A nanobody against a Bacillales phage protein

The starting design is a nanobody that sits against a largely helical phage protein from Bacillales, touching it with all three CDR loops and part of its framework. Nothing here rests on binding measurements: the structures and the outcomes are all predictions.

Target sequence: MAVAELIGGLLEGILMSFPSKKNRTINNKFRLLRKESWYKEKYSALIQMNHSVRGFVEQTEIENILKDPEATKKFQIEFEKVLKKEDL

Starting nanobody sequence: QVQLVESGGGSVQAGGSLRLSCAASGSTVSPPAMGWYRQAPGKQRELVAAITKGGITWYADFVKGRFTISRDNAKNTVYLQMNSLKPEDTAVYYCKAVQEAYDDPDDYDDYWGQGTQVTVSS

Modelled complex:
Amino acid sequence: MAVAELIGGLLEGILMSFPSKKNRTINNKFRLLRKESWYKEKYSALIQMNHSVRGFVEQTEIENILKDPEATKKFQIEFEKVLKKEDL
Amino acid sequence: QVQLVESGGGSVQAGGSLRLSCAASGSTVSPPAMGWYRQAPGKQRELVAAITKGGITWYADFVKGRFTISRDNAKNTVYLQMNSLKPEDTAVYYCKAVQEAYDDPDDYDDYWGQGTQVTVSS
Repeated sequence: MAVAELIGGLLEGILMSFPSKKNRTINNKFRLLRKESWYKEKYSALIQMNHSVRGFVEQTEIENILKDPEATKKFQIEFEKVLKKEDL
Repeated sequence: QVQLVESGGGSVQAGGSLRLSCAASGSTVSPPAMGWYRQAPGKQRELVAAITKGGITWYADFVKGRFTISRDNAKNTVYLQMNSLKPEDTAVYYCKAVQEAYDDPDDYDDYWGQGTQVTVSS
């Protein structure tokens, strides 16, 4: 972890070899999504590997959205647009 | 815990081919998805191709049918056949596996290989 504070190129290589807080945060959001039946029944593990999908999920307040059925429906629509753009 | 070992990288002239392999080992593993990423110096890591345990695949647009991902579930090994290589394919290629966490099957852990260099000369 101390090496992760080095110059950018080396730091990027090191971060790919170790878990990061950013990756754990995004993975937690996917964990919350996978607890939803509408998500788990439709989407495979392949979805969370895509960089654009991960970026979209990272910027989304999943924790708050899933508490509100109307917000959840809006999220589902926007999520499908991201997936279609990535040919998923 | 899952360990990933990549092999098959090297140097090749443009138009050539390479076959990358990534074997997953460790505890009782059967990753729901595995894939290959690449990173050229000074660039962001990008997903090249991915495959599920069930054989569903995805490819980035820049591969344009030149690469084929495949998987041997019995060996927990993923392969990337890279044909018609171009100098812009030069990068370190990383294997990734996604595996259910021990204590929560809805929580996925990421595992990365150490990378294998692919160099394509004009």

Numbering runs sequentially along each chain and follows no antibody scheme. The nanobody's L47, A50, K96 and V98 gather around target M49, while its CDR2 lies over target L46. Aspartates in CDR3 face target N27, R31, R34, K35 and K40. Every mutation is in the nanobody, and each variant is compared with the parent sequence, meaning the best design so far.

What happens with G35->W in CDR1 and D107->E in CDR3? G35 only grazes target M49, and D107 rests on target R31. The variant is predicted to bind far more weakly. No reliable pose emerges. Tryptophan may not fit in a glycine's space, but the two mutations cannot be judged separately.

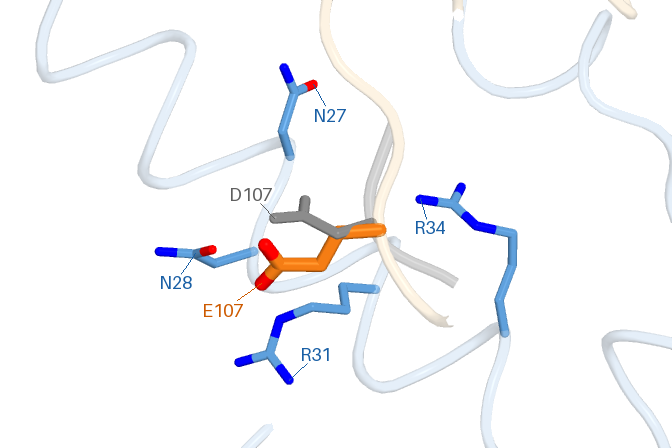
D107->E laid onto the parent's pose near target N27, N28, R31 and R34, with the old side chain gray, the new one orange and target residues blue. The close-ups each come from a single predicted structure, whose polar contacts are dashed; the text follows the consensus of the predictions, so the two can differ.

How does the design respond to I56->L in CDR2 with Y108->W in CDR3? I56 hardly reaches target L46, while Y108 lies against target R34, A45 and Q48. Predicted affinity is higher, and this variant becomes the parent sequence. L56 now packs on L46, which the nanobody's A50 and W58 give up. W108 keeps R34 and A45, and the nanobody's A33 gains target M49. Better nonpolar packing at either mutated site could be responsible.

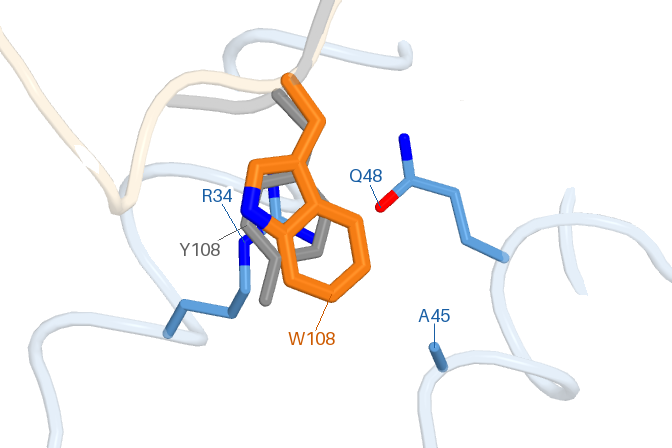
Y108->W beside target R34, A45 and Q48.

What does W58->N do in CDR2? W58 packs on target L88 and hydrogen-bonds to the backbone of target E86. The mutation is predicted to be tolerated, with no clear gain, so W58 stays. N58 keeps both contacts and also touches target L46. Its amide can donate a hydrogen bond as the indole does, which may make the large ring dispensable.

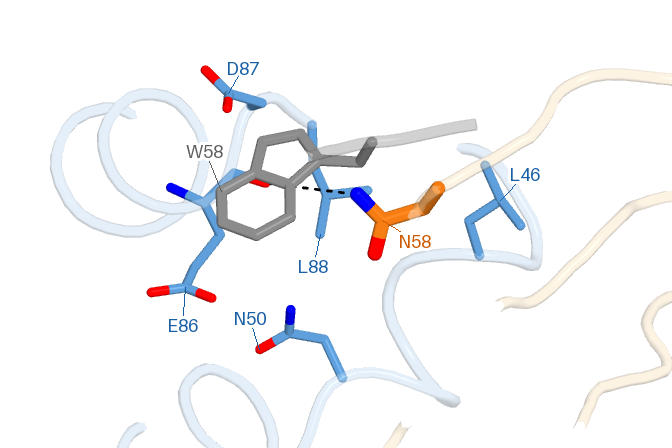
W58->N among target L46, N50, E86, D87 and L88.

What follows from W108->F? The tryptophan lies on target R34 and A45. The modelled interaction gets weaker. F108 touches both and adds target Q48, while the nanobody's A33 loses target M49. The smaller ring probably covers this surface less well, despite reaching more residues.

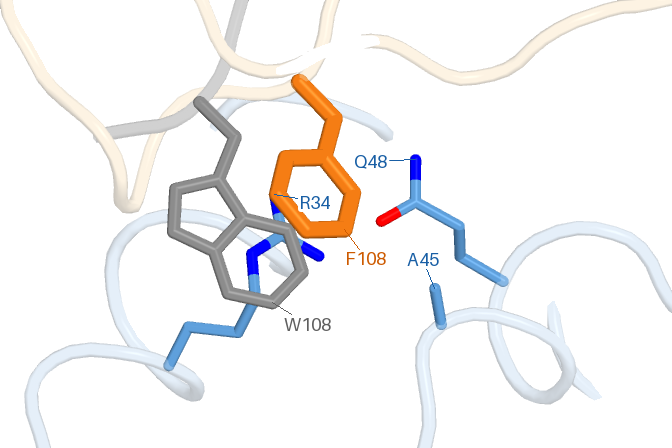
W108->F with target R34, A45 and Q48.

And what of W108->D, replacing that same ring on target R34 and A45? This is expected to reduce affinity greatly. The pose shifts and D108 lies against target R24. The nanobody's D104 loses its salt bridge to target K35, and D106 its backbone hydrogen bond to target R34. A negative charge seems no substitute for a broad ring, even near arginine.

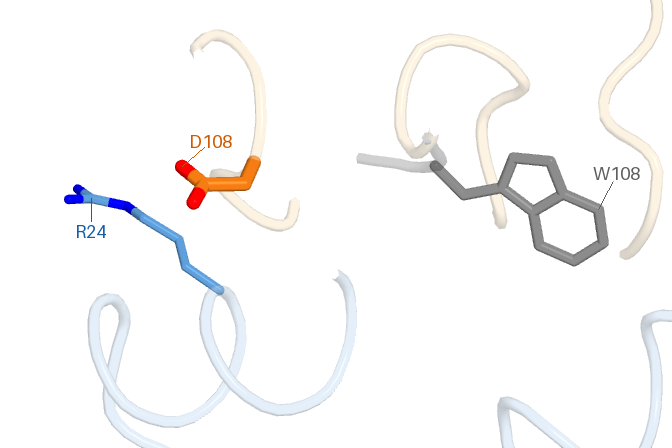
W108->D and target R24, with the old binder laid onto the new pose.

How does I51->P in CDR2 fare? I51 makes only glancing contact with target L46. It is predicted to be severely damaging, and the model cannot place the nanobody with confidence. Proline restricts the backbone and lacks an amide hydrogen, so it may distort the strand supporting CDR2.

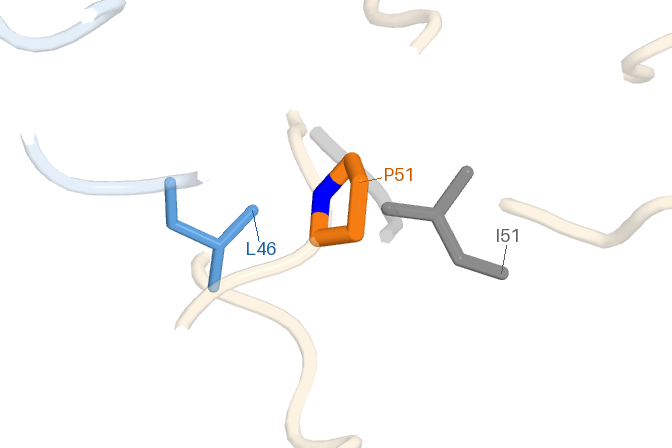
I51->P laid onto the parent's pose near target L46.

What if W108->F comes with D110->L? W108 covers target R34 and A45, while D110 hydrogen-bonds to target N27 and forms a salt bridge with target R54. Predicted affinity is much lower. The pose is uncertain. Since F108 alone has a milder effect, losing the polar contacts of D110 probably adds to the cost.

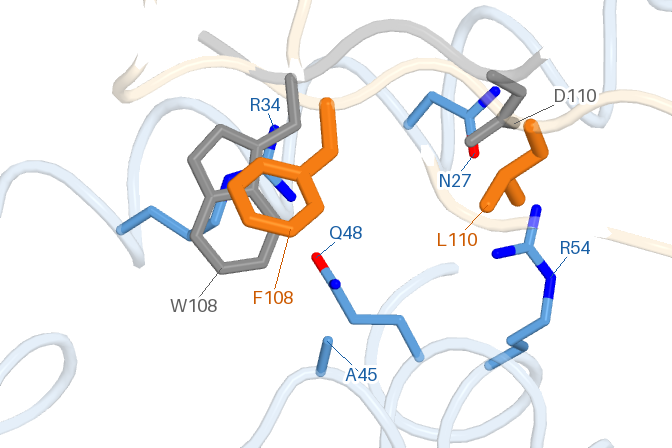
W108->F and D110->L with target N27, R34, A45, Q48 and R54.

What comes of W58->G with D109->N in CDR3? W58 contacts target L88 and the E86 backbone, whereas D109 has no consistent partner. The modelled interaction gets far weaker, leaving no dependable pose. Glycine removes the packing and hydrogen bonding that asparagine preserves at 58, though the lost charge at 109 may also matter.

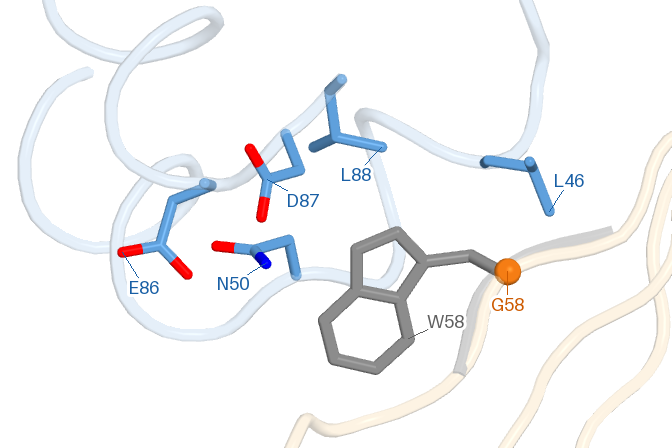
W58->G laid onto the parent's pose near target L46, N50, E86, D87 and L88.

What is the effect of A33->I in CDR1? The alanine sits against target A45 and M49. The nanobody is predicted to bind much more weakly. No trustworthy pose is found, but a plausible reading is that a branched side chain overfills a space suited to a methyl group.

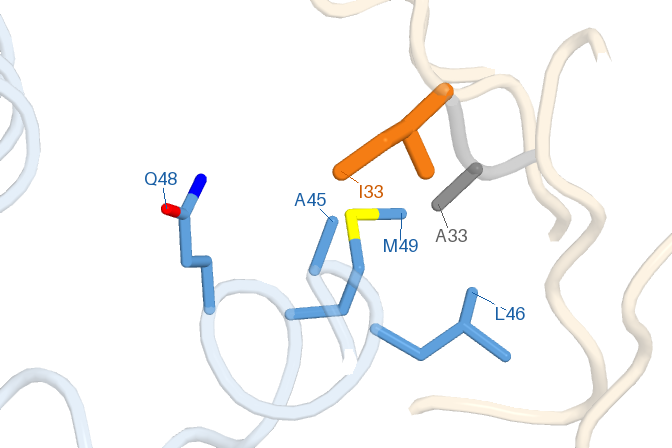
A33->I beside target A45, L46, Q48 and M49.

How do L56->H and D104->E in CDR3 act together? L56 packs on target L46, and D104 pairs with target K35. They are expected to reduce affinity sharply. H56 scarcely meets L46, E104 finds no steady partner, and the nanobody's D106 loses its own salt bridge to K35. Both regions loosen, so either mutation could be the cause.

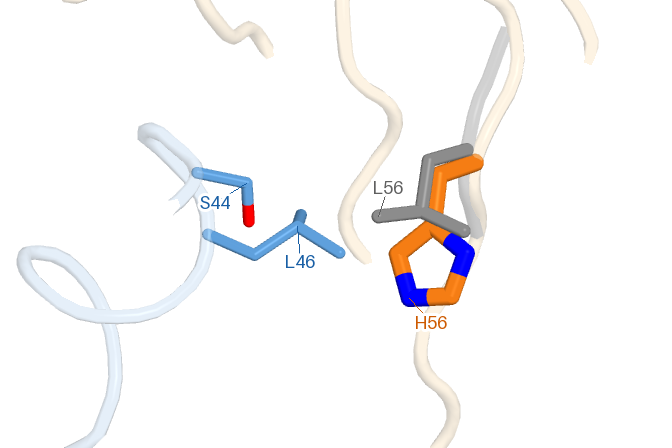
L56->H near target S44 and L46.

What about T57->A in CDR2 with D106->E in CDR3? T57 only brushes target L46. D106 packs on target R34 and K35, hydrogen-bonds to R34 through its backbone, and forms salt bridges with K35 and K40. Predicted affinity is lower. A57 remains marginal, and E106 keeps everything except the K35 salt bridge. Glutamate may be too long to serve both lysines, although an effect of A57 cannot be excluded.

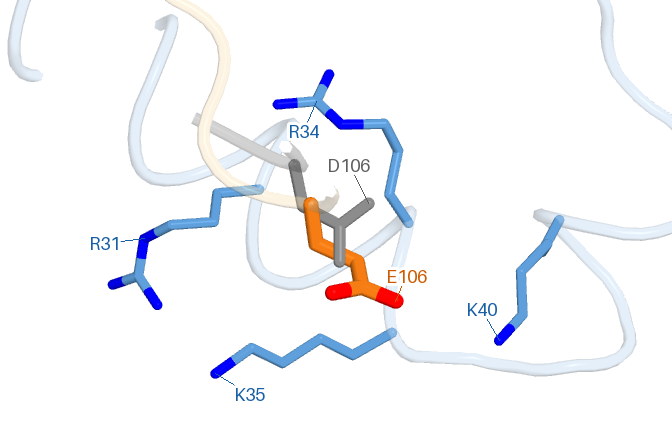
D106->E with target R31, R34, K35 and K40.

Where does D110->N lead? The aspartate links target N27 and R54. This mutation is predicted to be highly damaging, and the pose becomes unreliable. Asparagine has nearly the same shape but no charge, which suggests that the salt bridge to R54 matters.

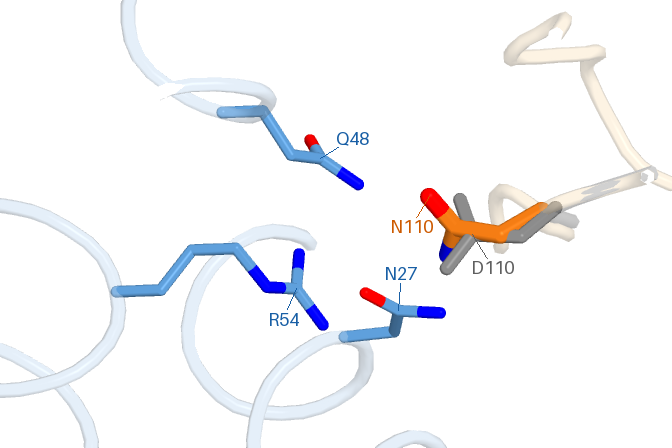
D110->N laid onto the parent's pose near target N27, Q48 and R54.

How does W108->M compare, given the ring's contacts with target R34 and A45? The modelled interaction gets much weaker. M108 still touches both, while the nanobody's A33 loses target M49. A flexible chain apparently cannot replace a flat aromatic face, so being hydrophobic is not enough here.

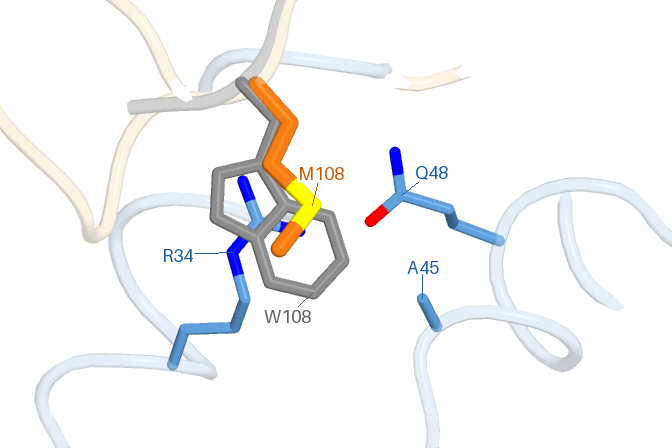
W108->M beside target R34, A45 and Q48.

What does V98->L do in CDR3? The valine rests on target M49. The variant is predicted to bind more tightly and becomes the parent sequence. L98 keeps M49 and extends to target Q48, probably filling space that the shorter valine leaves open.

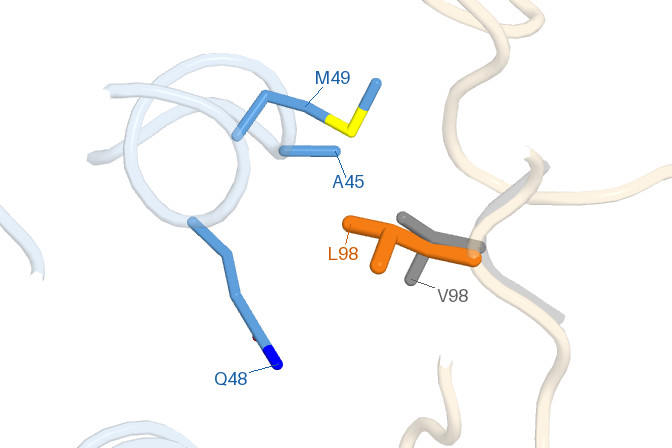
V98->L with target A45, Q48 and M49.

What happens with D110->S, at the residue that bonds to target N27 and R54? It is expected to reduce affinity. S110 barely reaches N27 and makes no salt bridge. Every replacement tried here removes the charge and lowers predicted affinity, though the contacts do not explain why serine costs less than asparagine.

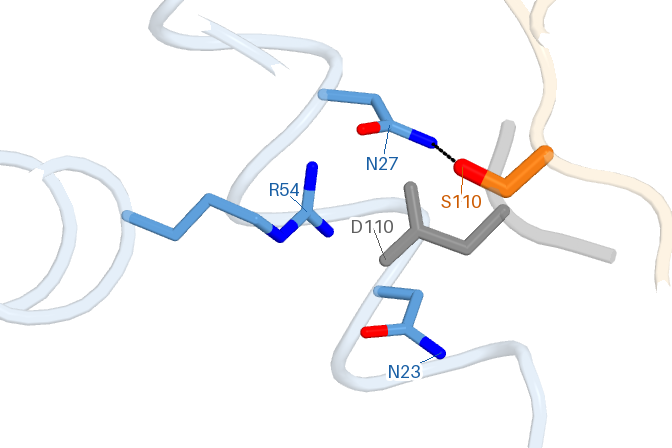
D110->S near target N23, N27 and R54.

How does K96->Y in CDR3 turn out? The lysine packs on target M49, with its charge close to the positive target R54. Predicted affinity is about the same, and K96 stays. Y96 keeps M49 and removes the like charge, but the nanobody's A33 loses target A45 and M49, and its Y37 loses a hydrogen bond to the M49 backbone. Gains and losses may cancel.

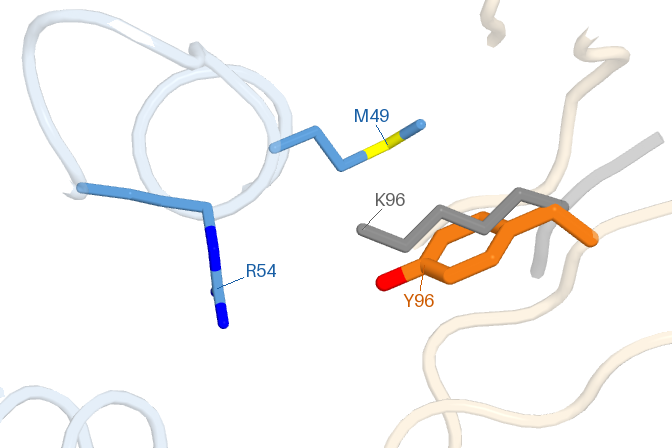
K96->Y beside target M49 and R54.

What results from P32->I in CDR1 with W58->N? P32 grazes target A45, and W58 contacts target L46, L88 and the E86 backbone. The variant is predicted to bind more weakly. The mutated positions keep their contacts, but the nanobody's A33, L47 and D104 lose target A45, M49 and K35, respectively. N58 alone is neutral in an earlier parent, so suspicion falls on removing the proline, which may shape CDR1.

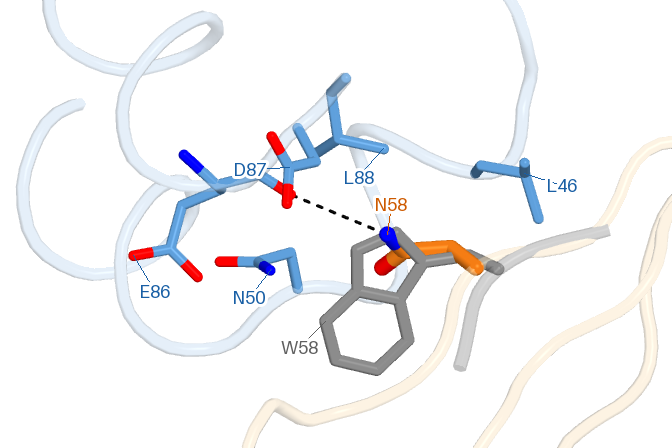
W58->N with target L46, N50, E86, D87 and L88.

What do L98->H and D109->N do together? L98 packs on target Q48 and M49, and in this parent D109 forms a salt bridge with target R24. Predicted affinity is far lower, with no convincing pose. Polar histidine may suit the methionine poorly, and asparagine gives up a charge pair, but their effects are not separated.

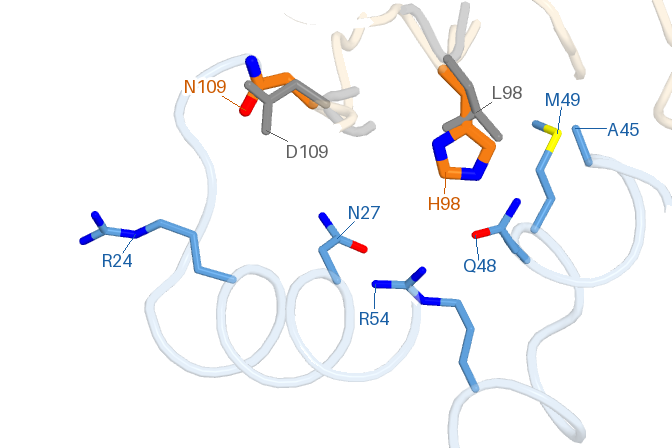
L98->H and D109->N among target R24, N27, A45, Q48, M49 and R54.

How does the interface take D107->W? The aspartate pairs with target R24 and rests on target R31. The mutation is predicted to be tolerated without a clear advantage, so D107 stays. W107 spreads across target R24, N27, N28 and R31, and this broader packing may offset the lost salt bridge.

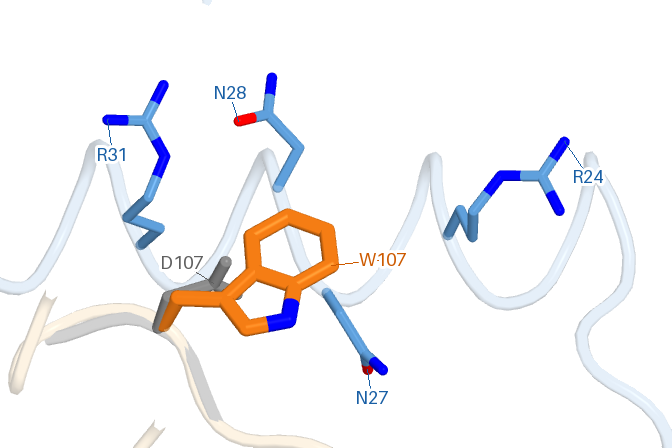
D107->W against target R24, N27, N28 and R31.

The best design overall carries I56->L, V98->L and Y108->W. It is predicted to bind much more tightly than the starting design, and its interface is modelled with confidence.

Final nanobody sequence: QVQLVESGGGSVQAGGSLRLSCAASGSTVSPPAMGWYRQAPGKQRELVAAITKGGLTWYADFVKGRFTISRDNAKNTVYLQMNSLKPEDTAVYYCKALQEAYDDPDDWDDYWGQGTQVTVSS

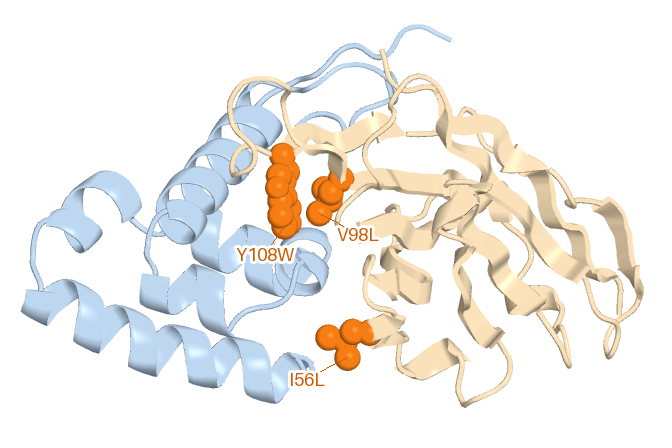
The whole final complex, with the target pale blue, the nanobody pale orange and side chains that differ from the start as orange spheres.

The predictions favor close nonpolar packing around target A45, L46 and M49: a small alanine at nanobody position 33, leucine at 98, and probably leucine at 56, which is only tested alongside other mutations. At 108 they favor a large aromatic ring over target R34 and A45, with tryptophan ahead of phenylalanine and well ahead of methionine or aspartate.

The target's basic residues appear to want aspartates in CDR3. The evidence is clearest at 110, facing target N27 and R54, and is only suggestive at 104, 106 and 109. There is more freedom at 58, where tryptophan or asparagine bonds to the target's E86 backbone, and at 96 and 107, which accept tyrosine and tryptophan, respectively. The predictions argue against bulk at 33, proline at 51, and losing either the ring at 108 or the charge at 110.